The surface this nanobody covers is a mostly helical patch on a DUF1858 domain-containing protein from Eubacteriales. Much of it is nonpolar, built from methionine, valine and leucine, with charged side chains among them. All structures and effects on binding described here come from computation, and none has been tested in the lab.

The target sequence: MKRIDFKRNLKDLVEEYPEIVGIMQRLGFTEIVKPGMLNTVGRVMTIPKGAMLRGFDIEKIKNEFIKNGFEIIE

The starting nanobody: QVQLVETGGGLVQAGGSLRLSCATSGFTFKYYLRGWYRQAPGKERELVASILNDGTTDYADSVKGRFTISRDNAKNTISLEMNSLKPDDTAVYYCNIIDLTRFKPVNWGQGTQVTVSS

Predicted complex (target, then binder):
């Protein structure tokens, strides 16, 4: 089971699990996963912070990662 | 219209220090990332340090422990304290703001030249 730590910044998570780009895009995080934004904003952004800023349901996000084979660390 | 004015650059010997300042005006972004970038001749512009609305900071590996980003929200400024400067730090330094609703940086200013002599 793949473990994803929601306390880590988004750039580090994408480097470890490149496949999460597609998951993030399906959840509506289309701009931040582009290389230019990932290398800047992604270094200080986390999935929970991004959800809060966008008004996204964090539980829906967690469920999508679980469905894709991740165990979530908070 | 967002205005960015970088100041504080100059010529300094290796091992020296400089403090850059960035005055900003004309923006009303609710969520934004402010940062310092640099561009050396023949290289791409790179992020050096950034600070999020909540105070979270990040630094490029090449400057960690030597550079400190700070903010003064009352004056709408950010600063970059640069210590232990190396010739490789020679570049034009720019500040910028990224609107976190649109994920686009504002237009770049002219920057401030930092030259570190050996």
């Amino acid at each position: 089971m793949k473990r994803i730590d929601f306390k880590r910044n988004l750039k580090d998570l994408v480097e470890e699990y490149p496949e999460i780009v597609g998951i993030m895009q399906r959840l509506g995080f289309t701009e931040i996963v582009k290389p230019g934004m990932l290398n800047t904003v992604g270094r200080v952004m986390t999935i929970p912070k991004g959800a809060m800023l966008r008004g996204f349901d964090i539980e829906k996000i967690k469920n999508e990662f679980i469905k894709n084979g991740f165990e979530i660390i908070e | 219209q967002v205005q960015l004015v970088e100041t504080g650059g100059g010529l300094v010997q290796a091992g020296g220090s400089l403090r850059l300042s960035c005055a900003t005006s004309g923006f009303t972004f609710k969520y934004y990332l402010r940062g310092w970038y640099r561009q050396a001749p023949g290289k791409e512009r790179e992020l050096v340090a950034s600070i999020l609305n909540d105070g979270t900071t990040d630094y490029a590996d090449s400057v960690k422990g030597r550079f400190t980003i700070s903010r003064d929200n009352a004056k709408n400024t950010i600063s970059l304290e640069m210590n232990s400067l190396k010739p490789d730090d020679t570049a034009v330094y720019y500040c910028n703001i990224i609107d976190l609703t649109r994920f686009k940086p504002v237009n770049w200013g002219q920057g401030t030249q930092v030259t570190v002599s050996s």

Residues are numbered sequentially along each chain, without an antibody numbering scheme. At the outset, the binder's CDR1 touches the target's Val41, Val44 and Leu53. CDR2 meets Arg43, Val44 and Lys49, while CDR3 lies against Glu31, Ile32, Met37 and Val41. Each candidate is built on the best design so far, called the parent, and compared with it. Substitutions always refer to the binder.

What does Ser50→Asp do in CDR2? Predicted affinity decreases sharply. The serine only grazes the target's Val44, and with aspartate the model finds no reliable binding arrangement. A plausible reason is that a carboxylate beside this nonpolar residue gives up water without gaining a charged partner.

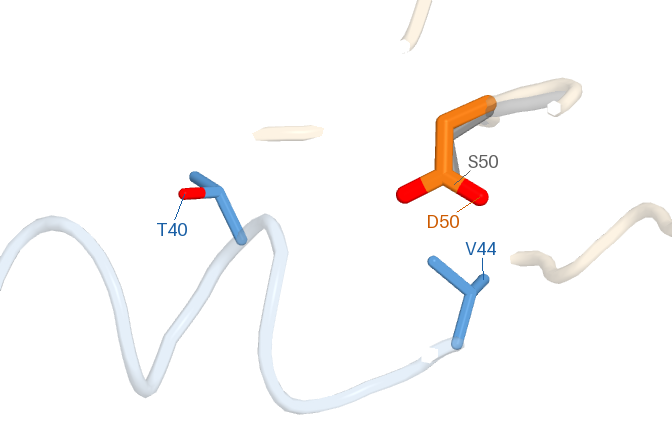
Ser50→Asp, overlaid on the parent's pose near the target's Thr40 and Val44, with the old side chain gray, the new one orange and target residues blue. Here and below, any dashes link polar atoms that lie close in one sampled model; the description keeps to bonds found in a majority of the models.

How does Thr56→Lys, also in CDR2, compare? It scores below the parent. Threonine rests against the target's Val44 and hydrogen-bonds to Lys49, whereas lysine loses that bond and only brushes the valine. A short polar side chain seems to suit this spot better than a long one sharing Lys49's positive charge.

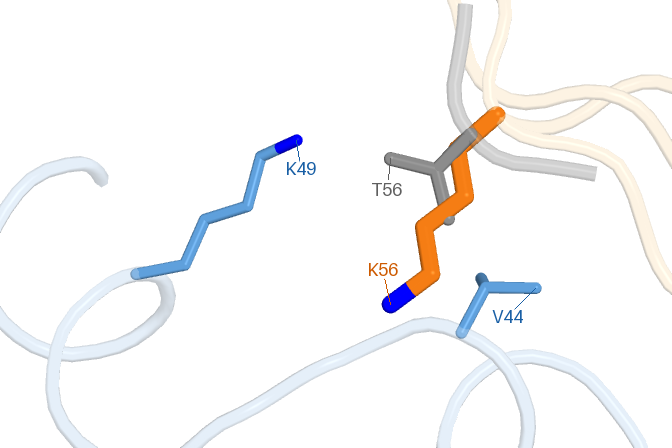
Thr56→Lys with the target's Val44 and Lys49.

What happens with Phe103→Met in CDR3? The calculation favors it, and this candidate becomes the parent. Phenylalanine contacts the target's Glu31, Ile32 and Met37; methionine keeps them all and also reaches Val41. Its flexible chain may follow this largely nonpolar surface more closely than a rigid ring can.

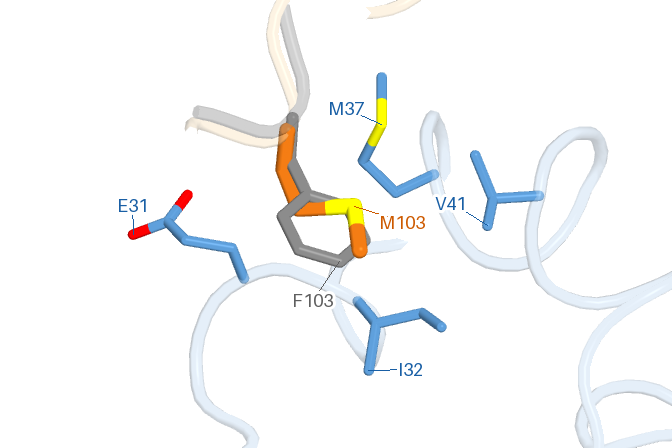
Phe103→Met with the target's Glu31, Ile32, Met37 and Val41.

Does Tyr59→Trp in CDR2 make a difference? Predicted affinity decreases. Either residue hydrogen-bonds to the target's Arg43 through its backbone, and the binder's Asp58 even gains contact with Val44. The contacts leave this decline unexplained.

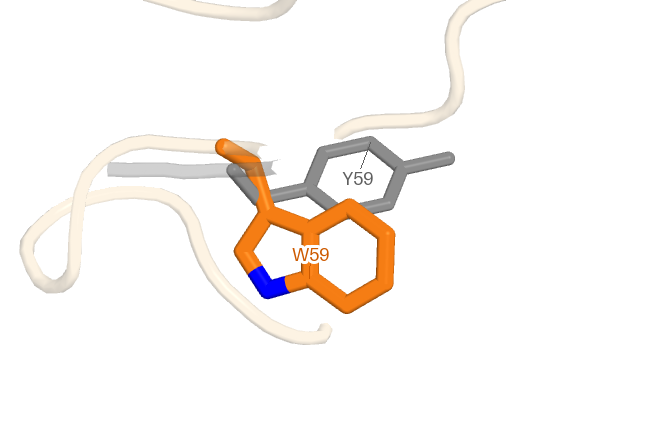
Tyr59→Trp, with no target residue near enough to be drawn.

And Asp54→Thr, in the same loop? This candidate is disfavored by the calculation. Aspartate forms a salt bridge with the target's Lys49, while neutral threonine makes no lasting contact. The binder's Thr56 also slips off Val44, so the charge pair may help hold the neighboring loop in place.

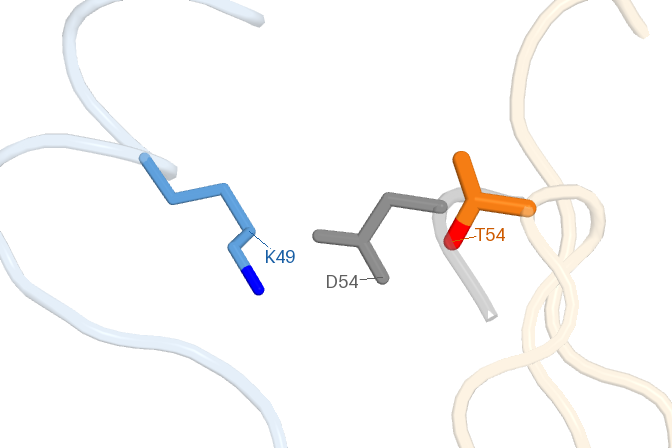
Asp54→Thr with the target's Lys49.

Where does Leu52→Met in CDR2 leave the design? It scores about level with the parent, which is retained. In this parent, leucine lies against the target's Val44 and Lys49; methionine touches only the lysine. Their similar size and nonpolar character may be why the exchange matters so little.

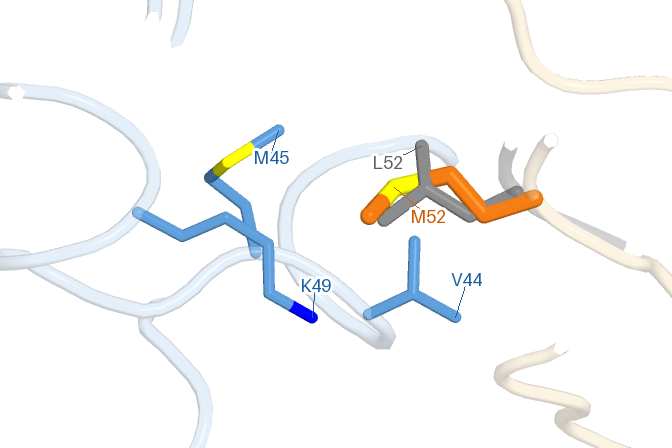
Leu52→Met with the target's Val44, Met45 and Lys49.

What about Asp58→Leu, farther along CDR2? The candidate scores far below the parent. Aspartate both rests against the target's Arg43 and forms a salt bridge with it. Leucine still touches the arginine and adds Val44, but cannot pair with a charge. Elsewhere in the binder, Thr56 leaves Val44 and Tyr59 loses its backbone bond to Arg43. Extra nonpolar contact appears to be a poor trade for this polar network.

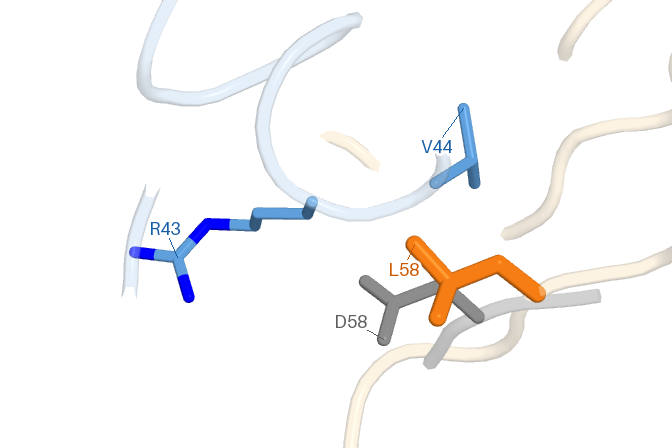
Asp58→Leu with the target's Arg43 and Val44.

How does CDR1 respond to Leu33→Trp? Predicted affinity is essentially unchanged, and the parent stays. Leucine contacts the target's Val41 and Val44. Tryptophan keeps Val41 and trades Val44 for Thr40, to whose backbone it also donates a hydrogen bond. The binder's Met103 loses Val41, however, so gains and losses may cancel.

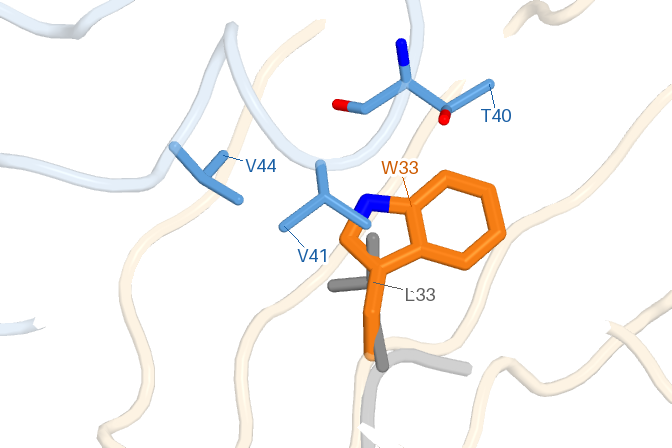
Leu33→Trp with the target's Thr40, Val41 and Val44.

What follows from Asp58→Lys in CDR2? The calculation strongly disfavors it. Lysine touches the target's Val44 but abandons Arg43, and the binder again loses Thr56's contact with Val44 and Tyr59's backbone bond. Like charges may repel here, but neutral leucine also fared badly, which points to the missing salt bridge as the shared cause.

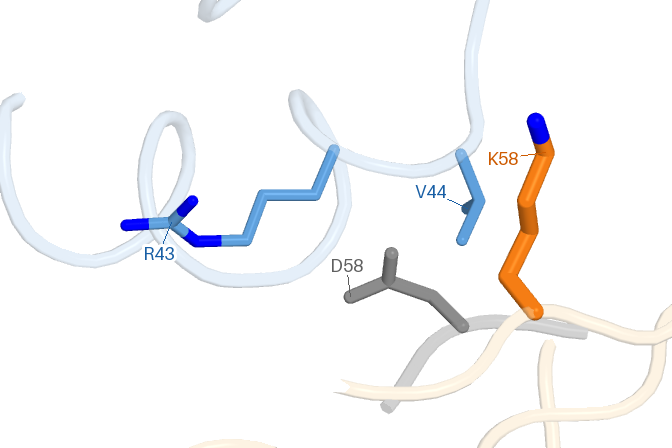
Asp58→Lys with the target's Arg43 and Val44.

How does Leu52→His fare in CDR2? There is a large decrease in predicted affinity. Histidine holds neither of leucine's contacts with the target's Val44 and Lys49. The binder's Thr56 also loses Val44, and its Lys64 ends up near the target's similarly charged Arg43. Since methionine was tolerated, the trouble may be a rigid, polar ring where a nonpolar chain fits.

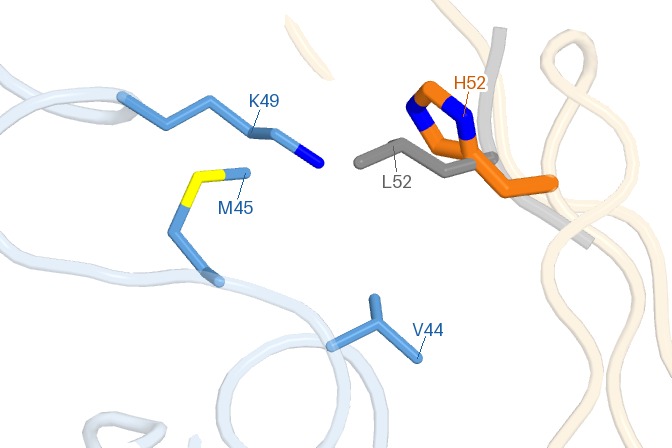
Leu52→His with the target's Val44, Met45 and Lys49.

What comes of Leu52→Ile + Leu100→Tyr, in CDR2 and CDR3? Together they score far below the parent. The original leucines cover the target's Val44 and Lys49 from position 52 and Val41 from position 100, but this candidate yields no dependable model of the complex. Isoleucine branches closer to the backbone and tyrosine is bulkier; either could disturb the fit, and their effects cannot be separated.

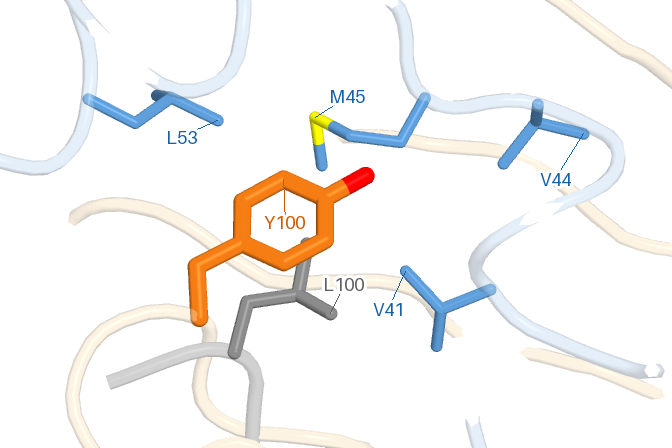
Leu100→Tyr with the target's Val41, Val44, Met45 and Leu53.

What is the effect of Leu100→Lys alone in CDR3? Predicted affinity decreases steeply. Leucine sits against the target's Val41, and with lysine the calculation cannot settle on a convincing complex. The surroundings are nonpolar, so they probably offer little compensation for burying a charge.

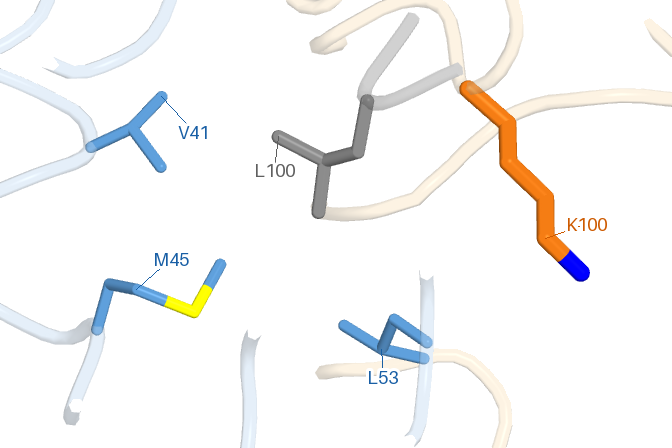
Leu100→Lys with the target's Val41, Met45 and Leu53.

Where does Tyr59→Leu + Met103→Ile, spanning CDR2 and CDR3, land? It scores below the parent. Leu59 preserves the backbone bond to the target's Arg43. Ile103 keeps Glu31, Ile32 and Met37 but falls short of Val41, while Val44 gains the binder's Asp58 and loses its Thr56. Isoleucine's shorter reach may contribute, though neither substitution is tested alone.

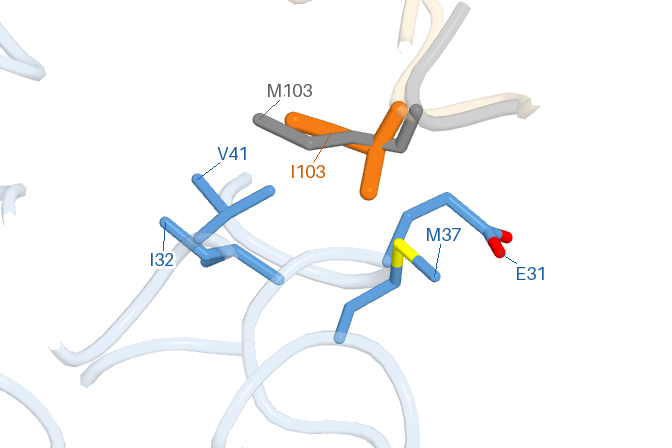
Met103→Ile with the target's Glu31, Ile32, Met37 and Val41.

How about Asp54→Ala + Tyr59→Asn, both in CDR2? The pair is disfavored by the calculation. Alanine gives up the salt bridge to the target's Lys49, and the binder's Thr56 loses Val44, while Asn59 retains the backbone bond to Arg43. This echoes Asp54→Thr, but the substitution at position 59 could share responsibility.

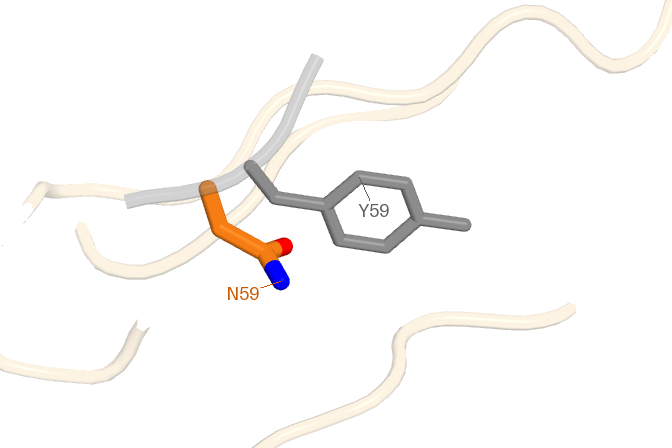
Tyr59→Asn, with no target residue within drawing range.

What does Asn53→Asp bring to CDR2? Predicted affinity increases, making this the new parent. Neither side chain has a persistent target contact, although the binder's Leu100 now reaches the target's Leu53. Added negative charge in the loop facing the target's Lys49 might help, but the direct contacts do not establish why.

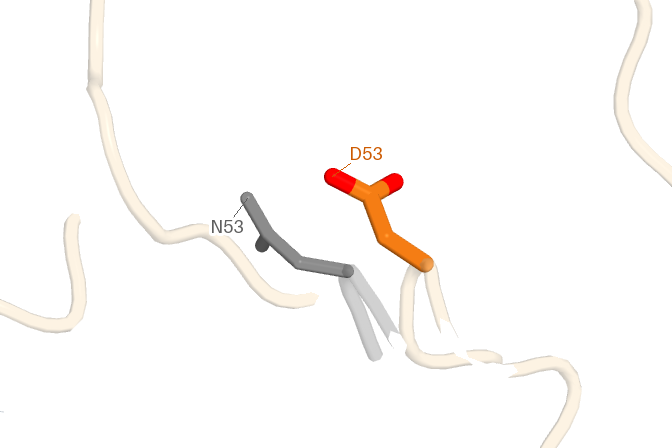
Asn53→Asp, with no target residue close enough to show.

What results from Leu52→Met + Thr101→Ile, in CDR2 and CDR3? The candidate scores above the parent and is carried forward. In this parent, the binder's Leu52 touches only the target's Val44; methionine adds Lys49. Thr101 has no steady partner, whereas isoleucine settles against the target's Leu53.

Nearby, the binder's Asp53 gains a salt bridge to Lys49, Asp58 reaches Val44 and Leu100 reaches Met45, while Leu33 loses Val44. Leu52→Met made little difference earlier, which makes Ile101 a tempting explanation. That test used a different parent, however, so the credit belongs to the pair.

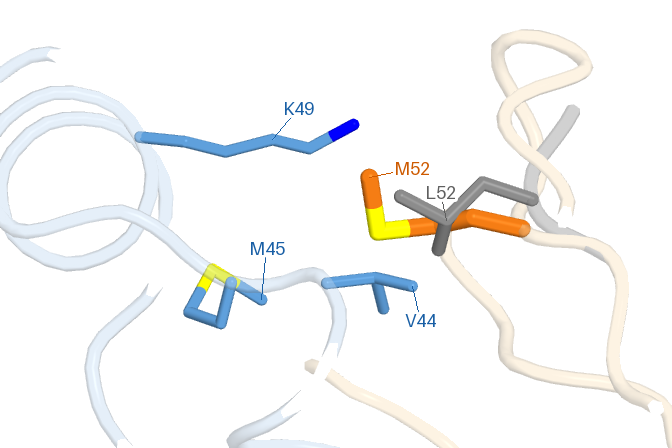
Leu52→Met in the paired candidate, with the target's Val44, Met45 and Lys49.

The best design overall carries Leu52→Met + Asn53→Asp + Thr101→Ile + Phe103→Met. It scores far above the starting nanobody, and its interface is modeled with confidence.

Its sequence: QVQLVETGGGLVQAGGSLRLSCATSGFTFKYYLRGWYRQAPGKERELVASIMDDGTTDYADSVKGRFTISRDNAKNTISLEMNSLKPDDTAVYYCNIIDLIRMKPVNWGQGTQVTVSS

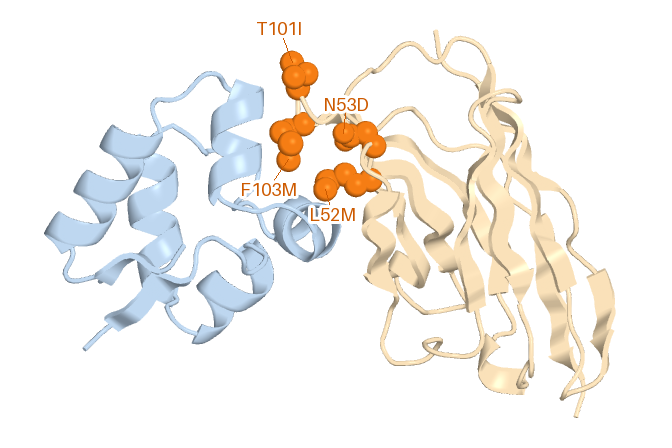
The final complex, with the target pale blue, the binder pale orange and side chains that differ from the start as orange spheres.

For this target, the predictions favor a nonpolar CDR3 alongside an acidic CDR2. In CDR3, Ile98, Leu100, Ile101 and a flexible Met103 together cover the target's Ile32, Met37, Val41, Met45 and Leu53. The binder's Tyr31, Leu33 and framework Leu47 extend that coverage, and tryptophan is tolerated at position 33.

In CDR2, the calculations favor Asp58 opposite the target's Arg43, and Asp53 and Asp54 opposite Lys49. They also prefer leucine or methionine at position 52 and the compact Thr56 against the target's Val44. Tyr59 is best kept, since every candidate replacing it scores lower even though its backbone bond survives. The changes to avoid, by these predictions, are removing the charge at binder positions 54 or 58, placing aspartate at 50 or histidine at 52, and introducing lysine at 56 or 100.